The surface of replication protein RepA from Thermococci that this binder covers is largely helical, greasy along its length and edged with charge, with loops at one margin.

Target sequence, RepA (possibly one domain of the protein): MEEVPQIRRRRPAVEKKIAEITPEDVRVSLVGKVVKVDKIDYIFWLDDGTGVIAIECEENILPKIGQTVRVIGRVIRNEKVHIYGEVVQDFSNVNLDYLEEIQELEKKILPKLENALVWWLE

The binder is a minibinder of three helices, and it enters the series with this sequence: SNNVTRDDLIEIFNAVRDAALFYPNAQPEKHSPEEIRQAWIMKTEKAMEKYKDYPLAVKFLQLAKELLEQ

On the target, the helical part of the site runs from Tyr98 to Leu121. Leu99, Ile102, Leu105, Ile109, Leu110, Leu113, Leu117 and Trp120 supply apolar surface, while Glu101, Glu106 and Glu114 supply negative charge. Loop residues Arg10 to Ala13, Glu15, Phe91 and Asn93 to Asn95 complete the site, with Arg70 nearby on a strand. Binder helix 1 crosses much of this surface, helix 2 sits over the stretch from Tyr98 to Ile109, and helix 3 covers the end around Leu113 and Trp120. The structures are computer models, and each verdict on binding rests on a computed estimate of the interface, not on a measurement. Each mutant is compared with the parent sequence, meaning the best design up to that point.

The first mutant carries Phe13Thr, in the middle of binder helix 1. In the parent sequence, Phe13 lies against target residues Glu106, Ile109, Leu110 and Leu113. This substitution is predicted to hurt binding to the target, and by a large margin, so Phe13 is retained. The model gives no reliable placement for Thr13 at the interface. A likely reason is that threonine, small and partly polar, cannot replace the apolar surface that phenylalanine offers to the target's isoleucine and leucines.

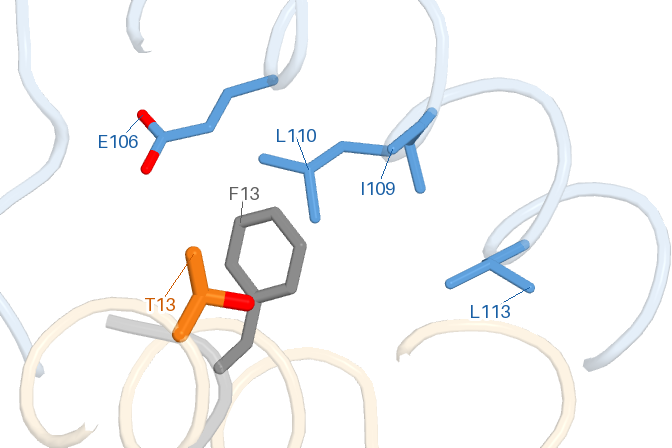
Phe13Thr on the binder, with the old side chain in gray, the new one in orange and target residues Glu106, Ile109, Leu110 and Leu113 in blue. In every panel, a dashed line is a polar contact in that particular model; the description keeps to bonds found in a majority of the models.

The next mutant, Leu56Arg, changes a residue at the start of binder helix 3. Leu56 rests against Trp120 and Leu121 near the end of the target's helical surface. If Leu56Arg is introduced into the binder, binding to the target is predicted to weaken greatly, and the parent sequence stands. Arg56 still reaches target Leu121, but the contact with Trp120 is gone. The probable cause is the placing of a positive charge in a greasy spot where the model shows no acidic partner for it.

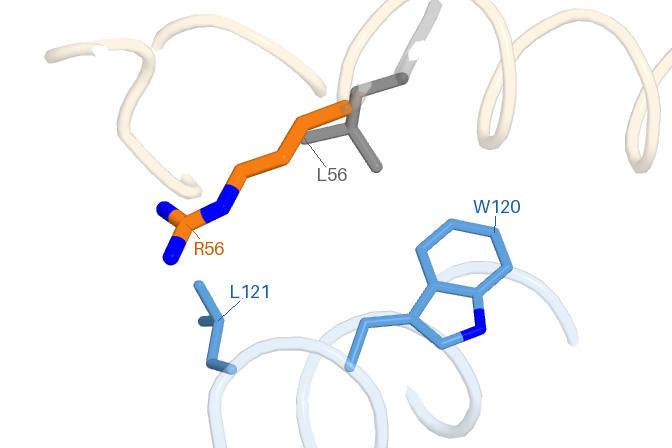
Leu56Arg on the binder, shown with target residues Trp120 and Leu121.

Leu21Phe lies further along binder helix 1, where Leu21 touches target residues Phe91 and Leu99. The mutant looks like a much worse binder than the parent sequence in the predictions, and Leu21 stays. Phe21 has no dependable position against the target in the model. Both side chains are apolar, so loss of greasiness is not the explanation; the larger aromatic ring may simply be too bulky for this spot.

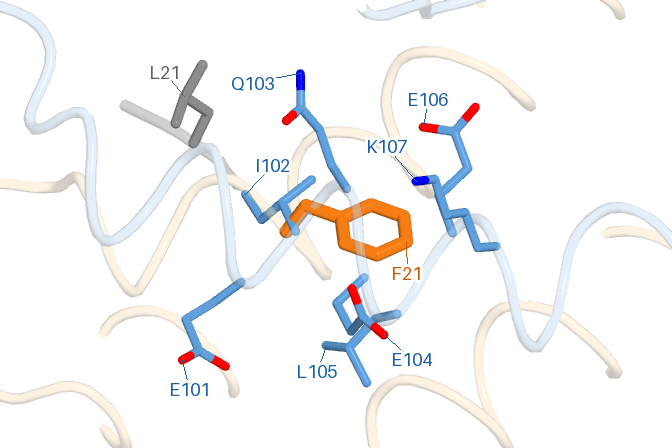
Leu21Phe, with the variant laid onto the earlier design's pose and target residues Glu101 to Lys107 drawn.

Phe60Trp enlarges an aromatic residue on binder helix 3. Phe60 sits against Leu113, Leu117 and Trp120 of the target. With Phe60Trp in place, the binder is predicted to underperform the parent sequence by a wide margin, and the substitution is dropped. The modelled position of Trp60 cannot be trusted, so its contacts offer no firm account. Tryptophan's extra size is a plausible culprit, since the residue remains aromatic and largely apolar.

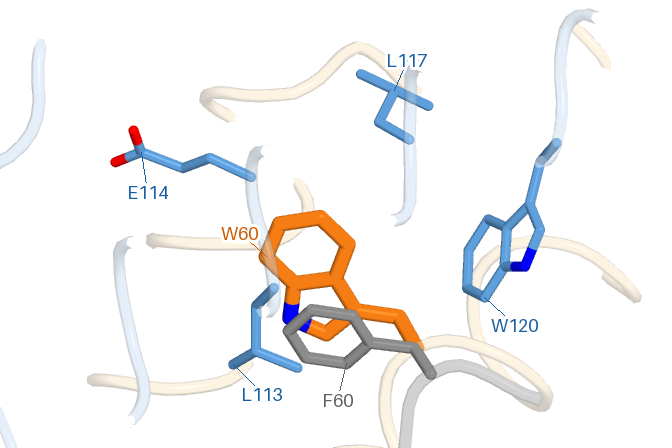
Phe60Trp on the binder, shown with target residues Leu113, Glu114, Leu117 and Trp120.

Lys46Glu reverses a charge on binder helix 2, at a position where the lysine makes no lasting contact with the target. The predicted consequence of Lys46Glu is strengthened binding, a plain improvement, and the substitution is carried forward into a new parent sequence. Glu46 does not touch the target either. The contacts therefore do not explain the gain; an indirect effect of the changed charge is possible, but the model does not show one.

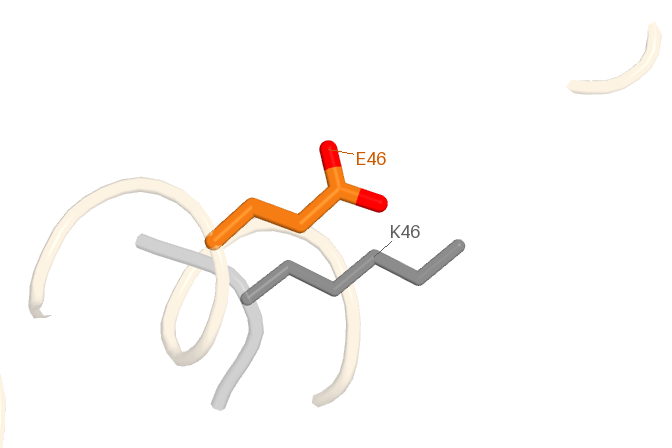
Lys46Glu on binder helix 2, where no target residue is close enough to be drawn.

Pro24Val falls near the end of binder helix 1. Pro24 meets target Tyr98 in the starting model, but that contact is not consistently present in the current parent sequence. The substitution is predicted to help binding to the target, again plainly, and Pro24Val joins Lys46Glu in the parent sequence. Val24 now lies against Tyr98. Nearby, binder Leu21 also reaches Tyr98, and the side chain of binder Asn25 hydrogen-bonds to the backbone of target Asn93 and touches Val94. At the far end, binder Leu56 loses its contact with target Leu121. The gain plausibly comes from apolar valine meeting the tyrosine ring, together with the better contacts around it.

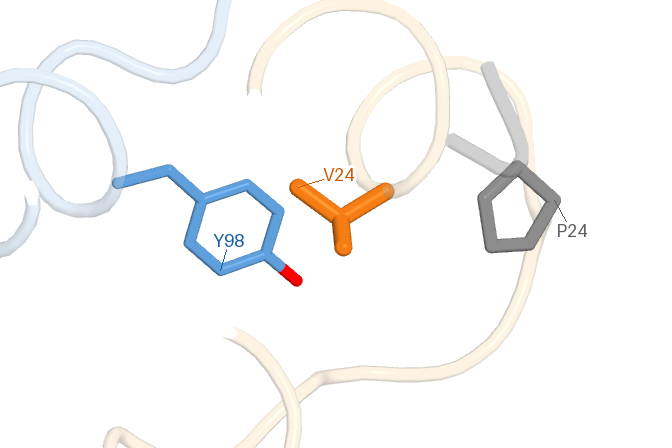
Pro24Val, with the old binder laid onto the new pose and target residue Tyr98 drawn.

Arg6Tyr replaces a charged residue near the beginning of binder helix 1. Arg6 forms a salt bridge with target Glu114. If Arg6Tyr is introduced into the binder, binding to the target is predicted to stay about the same, and Arg6 is kept. Tyr6 makes a hydrogen bond to Glu114 and also lies against Leu117 and Leu121, while binder Leu56 regains Leu121. The likely balance is that tyrosine gives up an attraction between opposite charges but adds apolar contact.

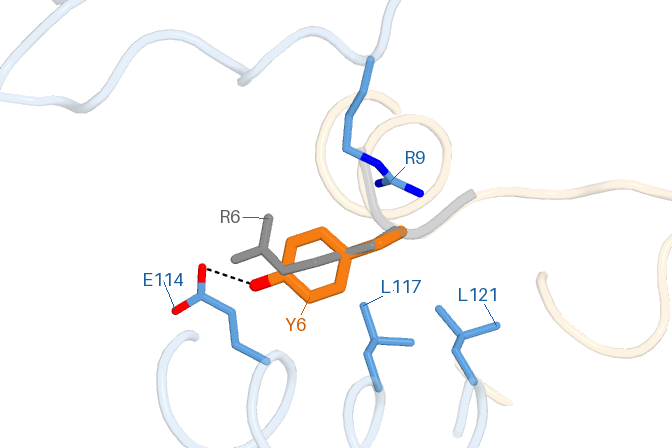
Arg6Tyr on the binder, shown with target residues Arg9, Glu114, Leu117 and Leu121.

Ser1Asp is at the very start of the binder chain, in a loop where Ser1 has no stable contact with the target. The Ser1Asp mutant looks like neither a better nor a worse binder than the parent sequence by prediction, and it is not adopted. Asp1 remains clear of the target. Elsewhere, the side chain of binder Asn14 gains a hydrogen bond to the backbone of target Ala13, while binder Asp18 comes near target Glu15, which carries the same charge. A residue this far from the surface probably has little direct influence.

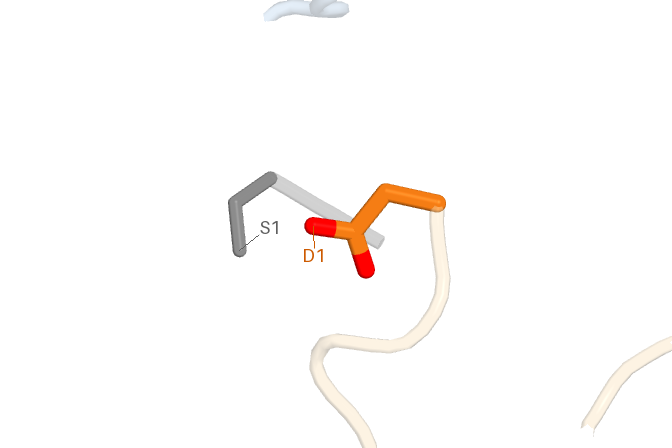
Ser1Asp, with the old binder laid onto the new pose and no target residue close enough to be drawn.

Glu29Thr changes the loop between binder helices 1 and 2. Glu29 only grazes target Tyr98. With Glu29Thr in place, the binder is predicted to match the parent sequence, which is left unchanged. Thr29 makes the same glancing contact with Tyr98. Losing the negative charge seems to matter little here, probably because Glu29 has no charged partner on the target.

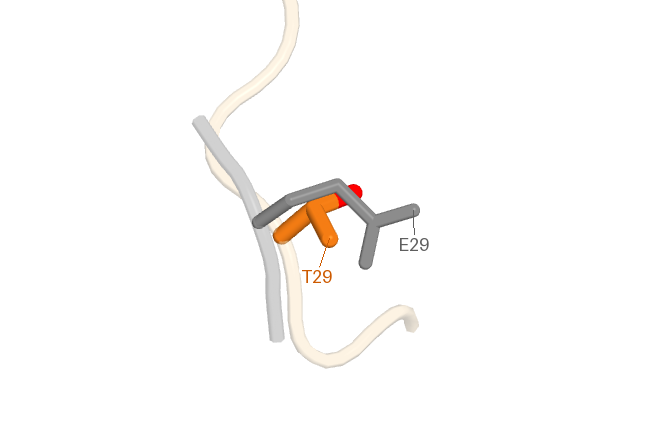
Glu29Thr in the binder loop, with no target residue close enough to be drawn.

Phe60Leu returns to the helix 3 position where the parent sequence has phenylalanine against Leu113, Leu117 and Trp120 of the target. The predicted consequence of Phe60Leu is preserved binding, about level with the parent sequence, and Phe60 remains. Leu60 touches the same target residues, and binder Ile10 additionally reaches Leu117. Leucine is also apolar and no larger than phenylalanine, which may be why it is tolerated where tryptophan is not.

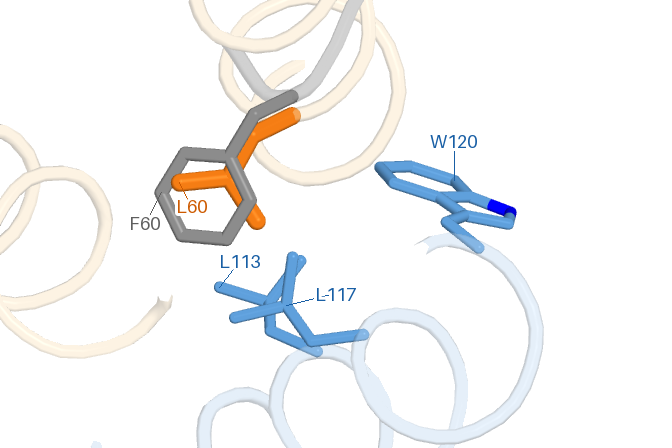
Phe60Leu on the binder, shown with target residues Leu113, Leu117 and Trp120.

Asn14Leu puts an apolar residue on binder helix 1, where Asn14 lightly touches target residues Pro12 and Ala13. The substitution is not predicted to change binding to the target appreciably, and Asn14 is retained. Leu14 keeps those light contacts and adds another with Glu106. Binder Ile10 gains Leu117, but binder Phe13 no longer meets Glu106. The extra greasy surface probably buys little because the side chain remains at the fringe of the interface.

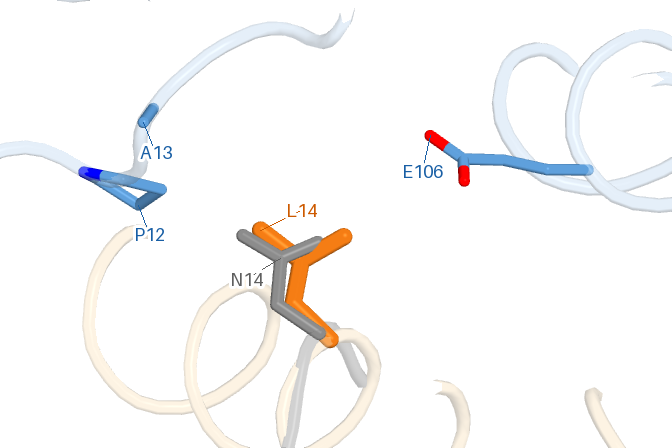
Asn14Leu on the binder, shown with target residues Pro12, Ala13 and Glu106.

Leu21Gln revisits a position whose contacts have grown: in the present parent sequence, Leu21 lies against Phe91, Val94, Tyr98, Leu99 and Ile102 of the target. If Leu21Gln is introduced into the binder, binding to the target is predicted to weaken plainly, and the leucine stays. Gln21 keeps Val94 and Ile102 but loses the others. The backbone of binder Lys30 gains a hydrogen bond to Tyr98, and binder Leu56 meets Leu121, whereas binder Trp40 leaves Ile109. The likely problem is a polar amide in an apolar pocket.

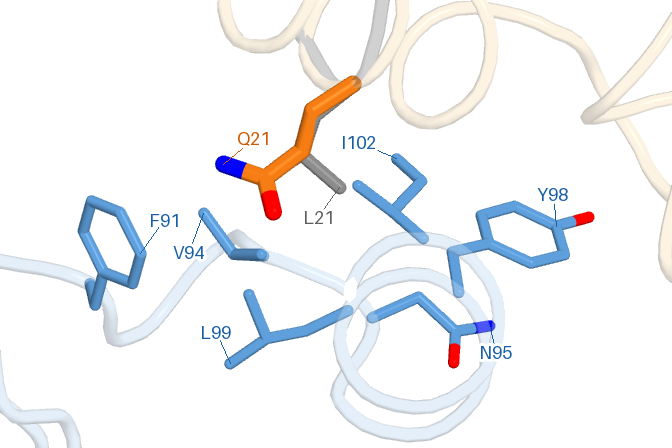
Leu21Gln on the binder, shown with target residues Phe91, Val94, Asn95, Tyr98, Leu99 and Ile102.

Leu9Ile is a conservative swap near the start of binder helix 1, where Leu9 contacts target Leu117. The Leu9Ile mutant looks like an equal of the parent sequence in predicted binding, and Leu9 is kept. Ile9 preserves the contact with Leu117. Binder Leu56 also touches Leu121, while binder Asp18 sits near like-charged Glu15. The result fits the close match between the two side chains in size and greasiness.

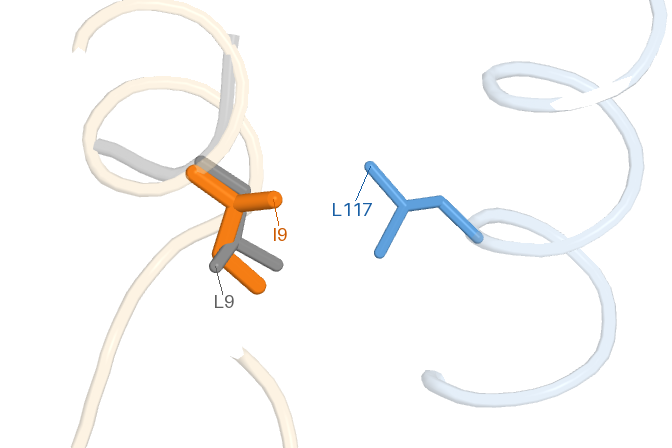
Leu9Ile on the binder, shown with target residue Leu117.

Leu67Val trims a side chain toward the end of binder helix 3. Leu67 touches Ile109, Lys112 and Leu113 of the target. With Leu67Val in place, the binder is predicted to perform on a par with the parent sequence, so the leucine remains. Val67 holds on to Ile109 and Lys112 but gives up Leu113. Apparently this site can spare a little bulk as long as the side chain stays apolar.

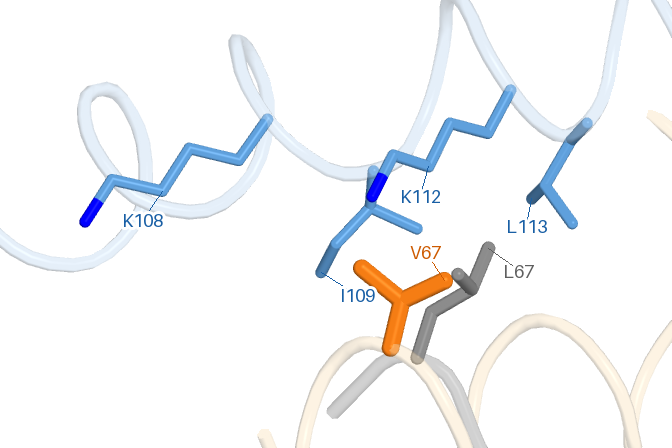
Leu67Val on the binder, shown with target residues Lys108, Ile109, Lys112 and Leu113.

Leu21Ala tests a small apolar residue at position 21, where the parent leucine still spans Phe91, Val94, Tyr98, Leu99 and Ile102 of the target. The predicted consequence of Leu21Ala is severely weakened binding, and the leucine is retained. Ala21 has only a faint contact with Ile102. Binder Asn25 loses its hydrogen bond to Asn93, and binder Trp40 leaves Ile109; a new contact between binder Tyr54 and target Val4 does not make up for this. Alanine is probably too small to fill the space.

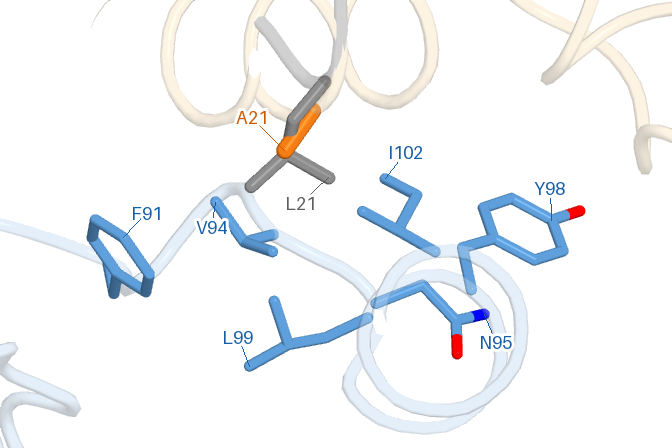
Leu21Ala on the binder, shown with target residues Phe91, Val94, Asn95, Tyr98, Leu99 and Ile102.

His31Val lies in the loop leading into binder helix 2. His31 touches target Tyr98 and forms a hydrogen bond to it through its own backbone. The substitution is predicted to help binding to the target, a plain gain, and His31Val enters the parent sequence. Val31 keeps both the backbone hydrogen bond and the contact with Tyr98. The side chain of binder Asn14 also bonds to the backbone of Ala13, though the same bond accompanied no gain in Ser1Asp. Apolar valine may simply suit the tyrosine ring better than histidine does.

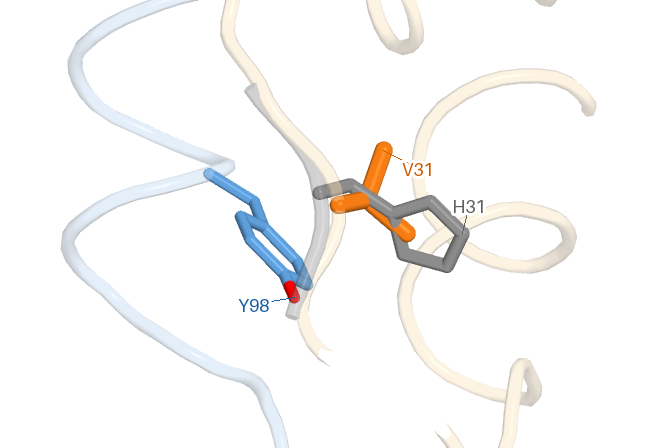
His31Val on the binder, shown with target residue Tyr98.

The best design of the series combines Lys46Glu, Pro24Val and His31Val, and is predicted to bind far better than the starting design.

Best design: SNNVTRDDLIEIFNAVRDAALFYVNAQPEKVSPEEIRQAWIMKTEEAMEKYKDYPLAVKFLQLAKELLEQ

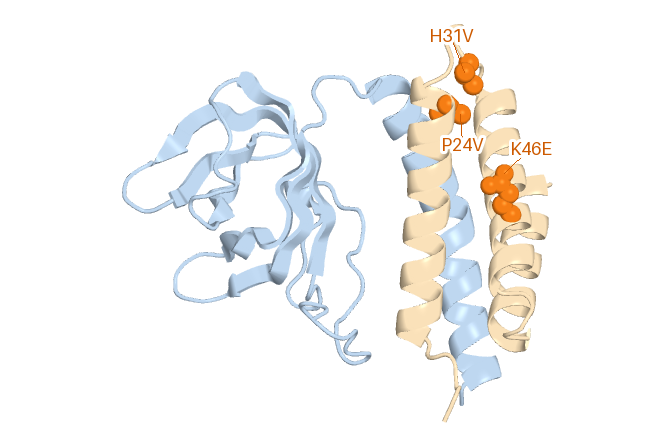
The whole complex, with the target in pale blue, the binder in pale orange and the side chains changed from the start, at positions 24, 31 and 46, as orange spheres.

What this target wants, as far as the predictions show, is a binder with apolar side chains of the right size along the helical surface. Position 21 is the most exacting of those examined: leucine is favored over bulkier phenylalanine, polar glutamine and small alanine. Position 13 favors phenylalanine over threonine, and position 56 favors leucine over arginine. Position 60 accepts phenylalanine or leucine but not tryptophan. Positions 9 and 67 are more forgiving, accepting isoleucine and valine respectively in place of leucine.

Around target Tyr98, the predictions favor valine at binder positions 24 and 31, with the backbone hydrogen bond from position 31 preserved. Near target Glu114, position 6 can carry either arginine or tyrosine, which suggests that a salt bridge is one workable solution and not the only one. Positions 1, 14 and 29 show little sensitivity to the changes tried, so they are unlikely places to look for large gains. Glutamate is favored over lysine at position 46, but with no contact to explain it, that preference is best treated as specific to this design and not as a general rule.

The changes to avoid are a charge facing Trp120, a polar or undersized residue in the pocket around Leu99 and Ile102, and added aromatic bulk at positions 21 and 60.